An arginine stands on a strand of the target, a plasmid stabilization system protein from Maricaulaceae, bringing a positive charge to a sheet surface otherwise rich in leucine and isoleucine. The binder facing it is a nanobody, numbered sequentially along its chain. Nothing here has been assayed: the structures and all effects on binding are computed predictions.

Target sequence: MRIELSTRAAADLRNLYLQGAEDFGILQAENYLATLEDSLRLIGEFPYAGTAGNSTDPTLRAYSVKSHRILYRIRDGSVPLIIRILHARQLPPELA

Starting nanobody: EVQLVESGGGLVQAGGSLRLSCVASGITISGDLMAWYRQPPGNERDWVATIDDGGTTYADSVKGRFTVSRDNAKNTLYLQMNSLEPEDTATYYCWDIDNLIWGQGTLVTVSS

In silico complex, binder last:
Amino acid sequence: MRIELSTRAAADLRNLYLQGAEDFGILQAENYLATLEDSLRLIGEFPYAGTAGNSTDPTLRAYSVKSHRILYRIRDGSVPLIIRILHARQLPPELA
Amino acid sequence: EVQLVESGGGLVQAGGSLRLSCVASGITISGDLMAWYRQPPGNERDWVATIDDGGTTYADSVKGRFTVSRDNAKNTLYLQMNSLEPEDTATYYCWDIDNLIWGQGTLVTVSS
């Protein structure tokens, strides 16, 4: 059971790790990255685990993990597409 | 520098048609997950339609009447609106979900 990371989501993940390592040290950044990776695996196994926003495209979901949100799209016949990994304050209200 | 600009809104009689355009500058929209939303007067924004490389999806209220398309050469997203009803009256926004950028909106008024 897998997911597909968009180019932008992969960059989000790298930047999150690098910023976390700079701000909190490598061990904290690695632990947080591991938590995010577990959440991505869970999304691949349970695509409907995230929440849909009010009055929004029903194929778009956000999964909450700590202070971040994983924005992804459910696709018929394909694995979920991870679109962005955003801080909670960055998630548009239409998708919350 | 980076923006989405909607146009094509206006006043139209019920049963009429309009085509909205969303022109992007500063980014390339080809391959992006994009959407049309609308905000009826006094209400929240509602989803209208979404497009990506895999196809299009529509809200039930517009299905069969509205069509989203994209012209990559013109860096433009379109919304063709047919069989317009007074309940379609709203400000229409395009949204590039990949880039998290909204347009400023174009007002569509459908009269009886």

That arginine is R73, and it starts out in a salt bridge with D52 of the nanobody's CDR2. Framework residues meet the target's S55 to P58 loop, while CDR3 reaches its R8, R84 and the stretch around P92. Each variant is built on the best design so far, the parent sequence.

Checked in silico, T57→K in CDR2 looks like a large downgrade. The threonine only grazes the target's D57 and R73, yet with lysine the model finds no convincing pose. A long, positive side chain may be unwelcome so near R73, though there is no reliable structure to confirm that.

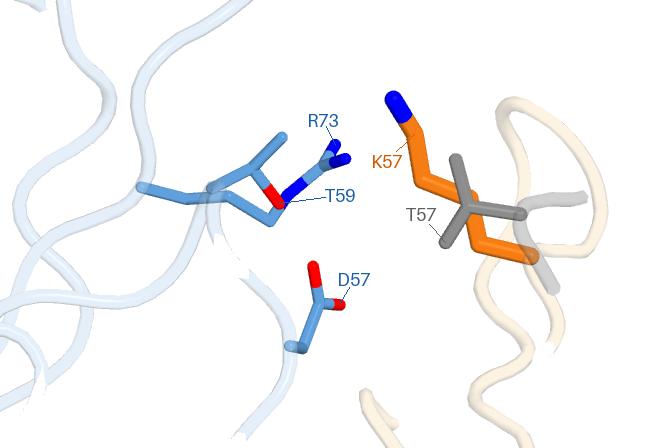
T57→K beside the target's D57, T59 and R73, with the old side chain in gray, the new one in orange and target residues in blue. Here and below, any dashes link polar atoms that lie close in one sampled model; the discussion ignores those that don't recur across predictions.

Relative to the parent sequence, L100→T in CDR3 probably binds far worse. Leucine rests against the target's L86 and P92, and the threonine variant has no trustworthy pose. A shorter side chain that branches next to the backbone may fit this spot poorly, so leucine stays.

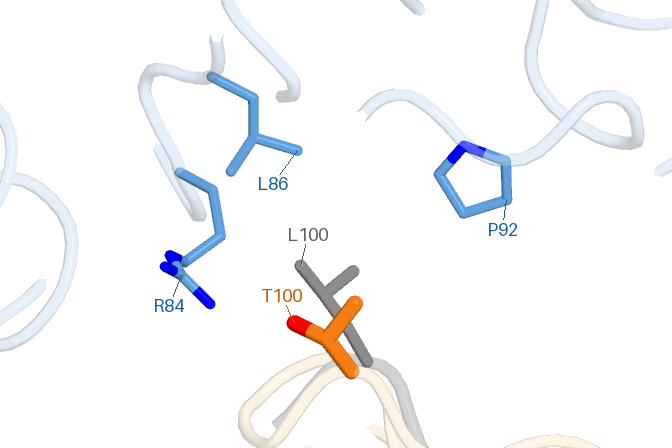
L100→T laid onto the earlier design's pose, with the target's R84, L86 and P92.

The variant with G54→K in CDR2 and D98→T in CDR3 is predicted to be a much stronger hit, and becomes the parent sequence. Threonine keeps the aspartate's backbone hydrogen bond to the target's R84 and adds packing against its R8. Lysine replaces a glycine that had no steady contact and puts a positive charge near the target's R75. This pair alone cannot apportion the credit.

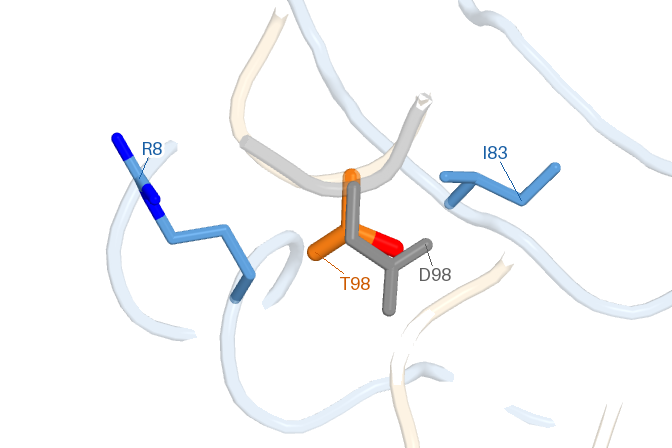
D98→T with the target's R8 and I83.

Reverting with K54→G looks like a further upgrade in silico, and is kept. The like charge beside the target's R75 disappears, and the binder's G55 gains a backbone hydrogen bond to R73. Since this design differs from the start only by D98→T, the threonine accounts for the earlier gain. The lysine was a handicap, presumably through repulsion.

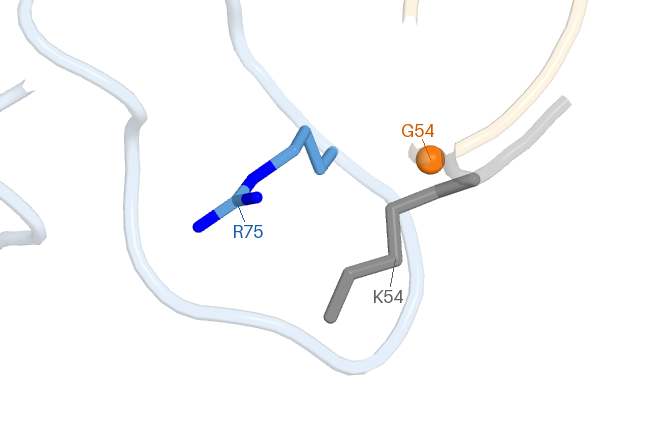
K54→G near the target's R75.

Against this parent sequence, I97→V in CDR3 probably binds far worse. Isoleucine lightly touches the target's L60, L71 and L95; valine, one carbon shorter, no longer reaches L95. The binder's L33 also loses its packing on L60, D52 its packing on R73, and the framework contacts rearrange. The direct loss is small for such a drop, so I suspect isoleucine helps seat its neighbours on this hydrophobic patch.

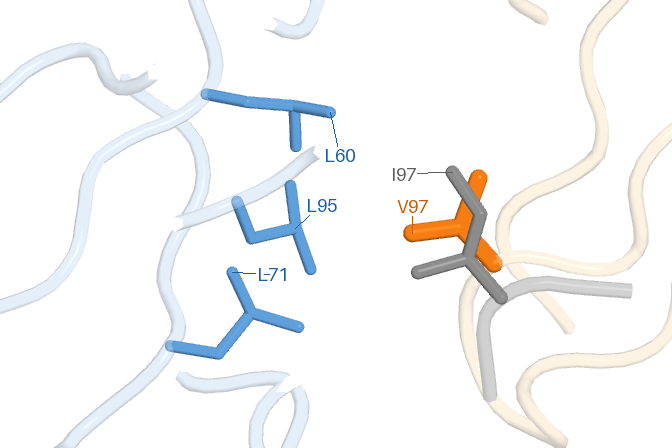
I97→V among the target's L60, L71 and L95.

With L33→V in CDR1, the nanobody is a stronger predicted hit, and the mutation is carried forward. Leucine lies against the target's L60, R73 and I83, whereas valine keeps only I83. In the framework, Y37 moves its hydrogen bond from the target's T56 to the backbone of S55, and D46 takes up T56. Some CDR2 contacts with R73 lapse. The smaller side chain may let the nanobody settle more comfortably, but the contacts do not clearly explain the gain.

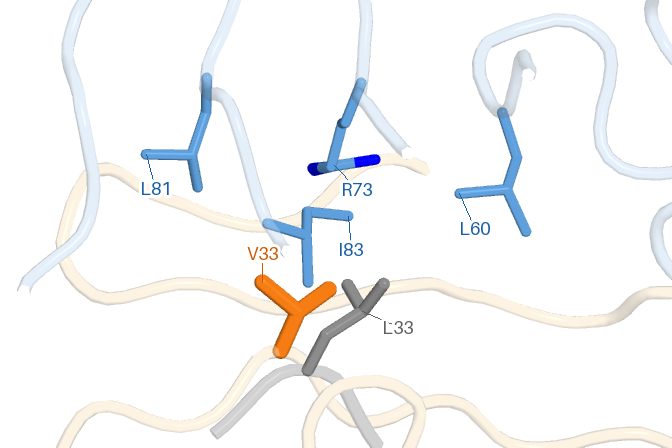
L33→V with the target's L60, R73, L81 and I83.

Modelled together, G55→S in CDR2 and T98→F in CDR3 look like a large downgrade. Serine loses glycine's faint contact with the target's R73. Phenylalanine trades packing on R8 for packing on S6 and I83, with backbone hydrogen bonds to both R8 and R84, while the framework shifts its hold on the target's S55 and T56. The ring may be too bulky here, but either mutation could be responsible.

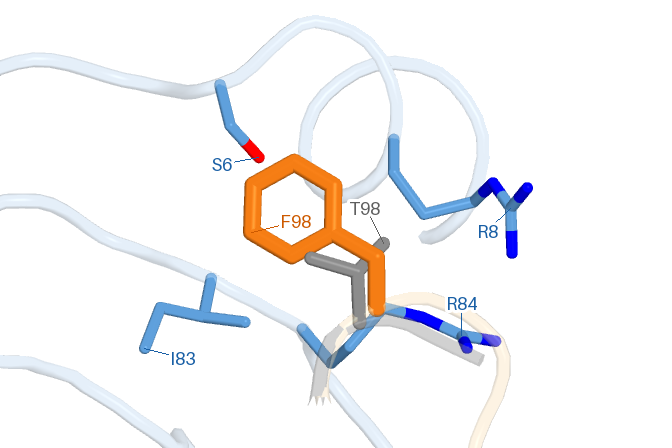
T98→F with the target's S6, R8, I83 and R84.

Compared with the parent sequence, N99→D in CDR3 probably binds about the same. A hydrogen bond to the target's R8 becomes a salt bridge. That sounds attractive, but a charge costs more to strip of water, which may cancel the benefit. Asparagine stays.

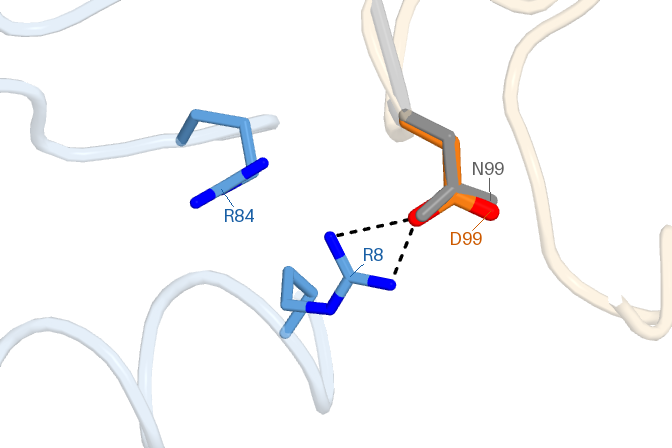
N99→D with the target's R8 and R84.

The variant carrying T98→S and L100→N in CDR3 comes out as a comparable hit in the prediction, and is not adopted. Serine keeps the backbone hydrogen bond to the target's R84 but stops packing on R8; asparagine keeps P92 but lets go of L86. The binder's I97 loses contact with I83, while its D32 gains a salt bridge to R8, perhaps in compensation. So position 100 need not be hydrophobic, at least in this setting. Asparagine branches at the same carbon as leucine, which may be why it passes where threonine did not.

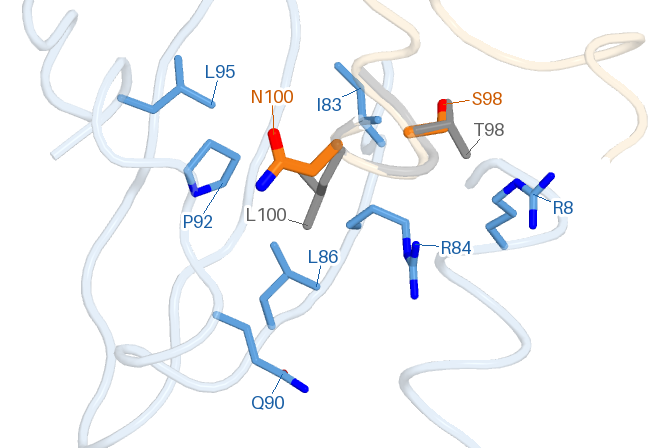
T98→S and L100→N with target residues including R8, R84, L86 and P92.

In silico, D52→Y in CDR2 looks like a severe downgrade. Aspartate forms the salt bridge with the target's R73 and packs on L81. Tyrosine lies against R73 and R75 but cannot pair with their charge, and hydrogen bonds from the binder's D46 and T50 also go. Packing seems a poor substitute for the carboxylate.

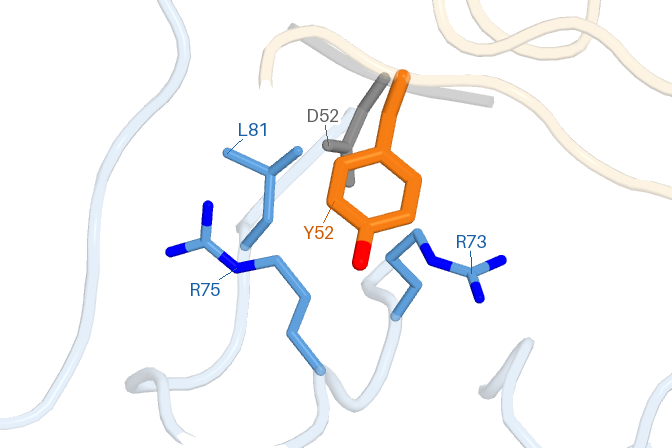
D52→Y with the target's R73, R75 and L81.

Next to the parent sequence, G55→V with T57→S, both in CDR2, probably binds just as well. Valine makes a backbone hydrogen bond to the target's R73 and packs on R75, and serine preserves the hydrogen bond that threonine by now makes to R73. These gains may be offset by the loss of the binder's D46 bond to the target's T56 and its T50 backbone bond to R73. Neither mutation is kept.

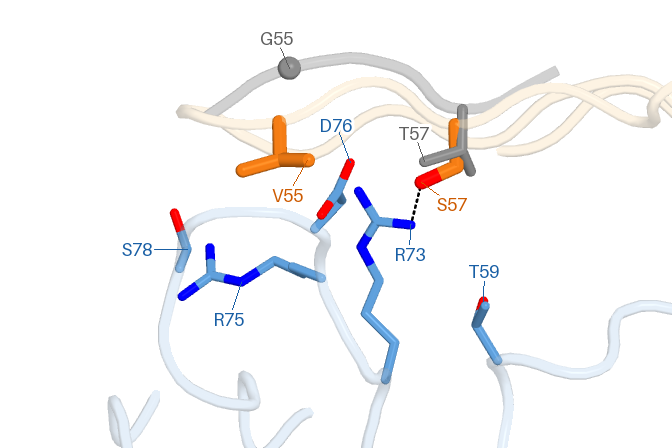
G55→V and T57→S with target residues including T59, R73 and R75.

A nanobody with T56→D in CDR2 is likewise a comparable predicted hit, leaving the parent sequence in place. Both side chains merely brush the target's R73, and no salt bridge forms. The same D46 and T50 bonds drop out, as does the packing of the binder's W95 on the target's E94, without evident cost. An acid apparently has to be well placed to profit from the arginine.

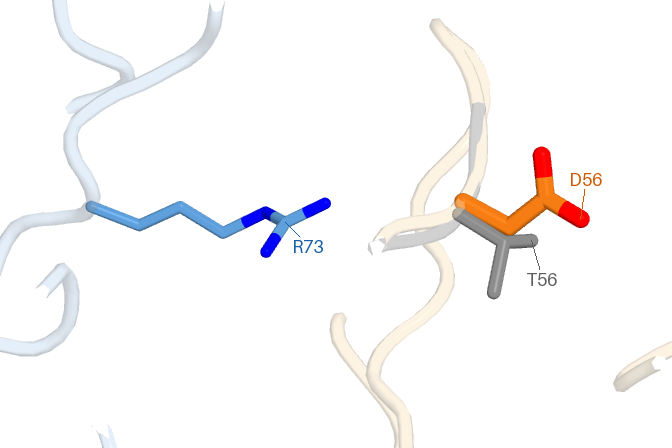
T56→D near the target's R73.

Checked computationally, T98→I in CDR3 looks like a downgrade. Isoleucine retains the packing on the target's R8 and the backbone bond to R84, and adds contact with I83. The binder's D46 bond is lost again, but neutral variants lose it too. Although the contacts offer no clear cause, the series at position 98 suggests that a small, uncharged, polar side chain suits it better than a larger hydrophobic one.

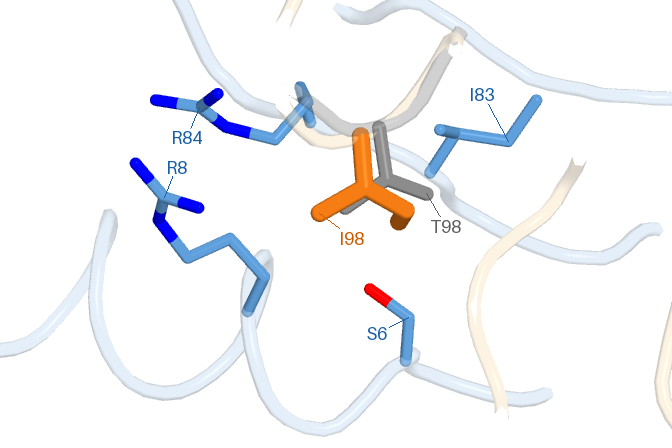
T98→I with the target's S6, R8, I83 and R84.

Relative to the parent sequence, D52→V in CDR2 with L100→N in CDR3 probably binds far worse. No dependable pose emerges, so the new contacts cannot be read. Valine cannot make the salt bridge to the target's R73, and asparagine replaces the leucine resting on L86 and P92. Because L100→N was tolerated alongside T98→S and tyrosine at 52 also fared badly, losing the aspartate is the likelier cause.

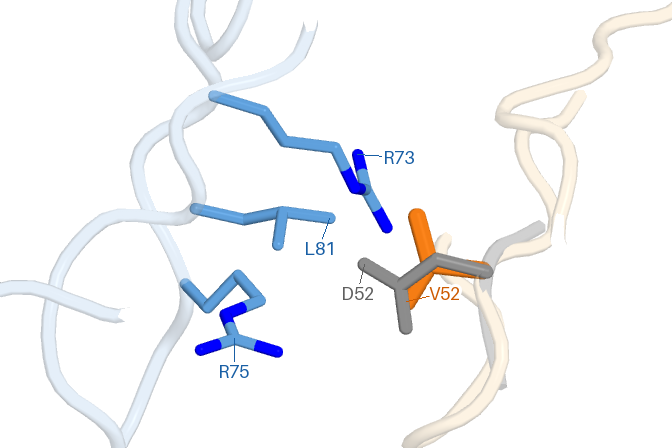
D52→V laid onto the earlier design's pose, with the target's R73, R75 and L81.

With T50→P in CDR2, the modelled hit is comparable, and threonine stays. Proline still packs on the target's R73 but gives up threonine's hydrogen bonds to D57 and R73. The binder's W47 also loses its bond to D57, while G55 regains a backbone bond to R73. The polar contacts at position 50 seem replaceable.

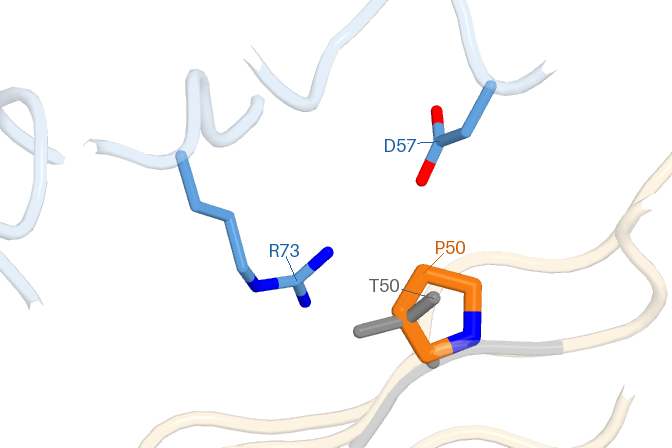
T50→P with the target's D57 and R73.

Run through the model, W95→F at the base of CDR3 looks like a downgrade. Tryptophan spans the target's L60, E94 and L95, while phenylalanine reaches only L95. The binder's W102 loses its hydrogen bond to E94, and D46 its bond to the target's T56. The smaller ring probably leaves this broad surface underfilled.

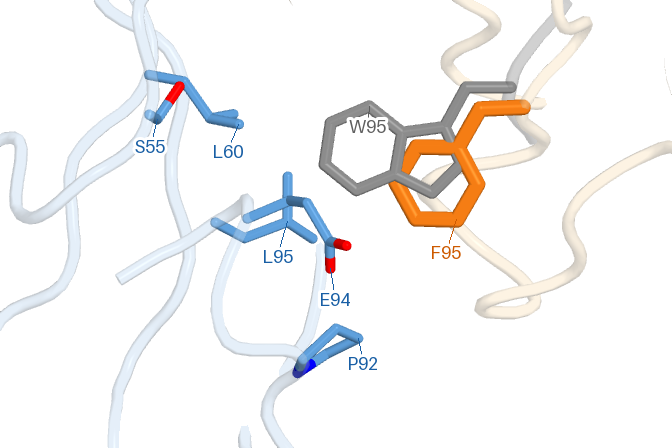
W95→F with target residues including L60, P92, E94 and L95.

The best design overall carries just L33→V and D98→T. It is predicted to bind far better than the starting nanobody, with a confidently modelled interface.

Final nanobody: EVQLVESGGGLVQAGGSLRLSCVASGITISGDVMAWYRQPPGNERDWVATIDDGGTTYADSVKGRFTVSRDNAKNTLYLQMNSLEPEDTATYYCWDITNLIWGQGTLVTVSS

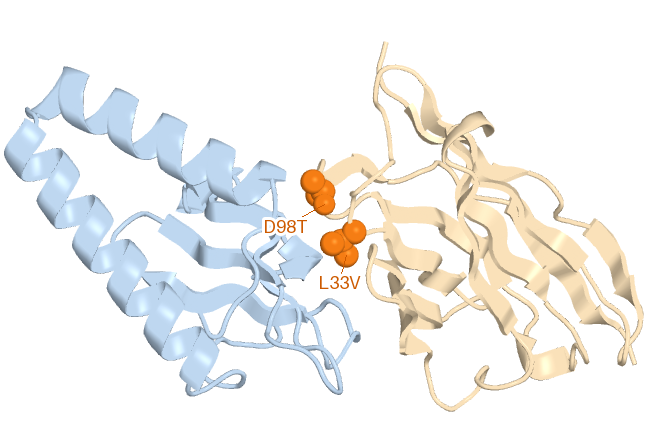
The final complex, with the target in pale blue, the nanobody in pale orange and the side chains changed from the start as orange spheres.

For this target, the predictions favor an aspartate at binder position 52 to pair with R73, and full-sized W95 and I97 over the hydrophobic patch around the target's L60. Size is not always rewarded: valine beats leucine at 33, against the target's I83, and 98 does best with a small, neutral threonine between R8 and R84. Position 99 can meet R8 with either an amide or an acid. Leucine suits 100, on the target's L86 and P92, with asparagine tolerated in one pairing. The framework's Y37, D46 and W47 hold the target's S55 to P58 loop and W102 meets its E94, although none of the four was mutated.

The predictions argue against lysine at binder positions 54 and 57, near the target's arginines, and against removing the acid at 52, shrinking 95 or 97, enlarging 98 or placing threonine at 100. Extra acids at 56 and 99 bring no expected gain, so a negative charge seems to pay only where it is well placed, as at 52.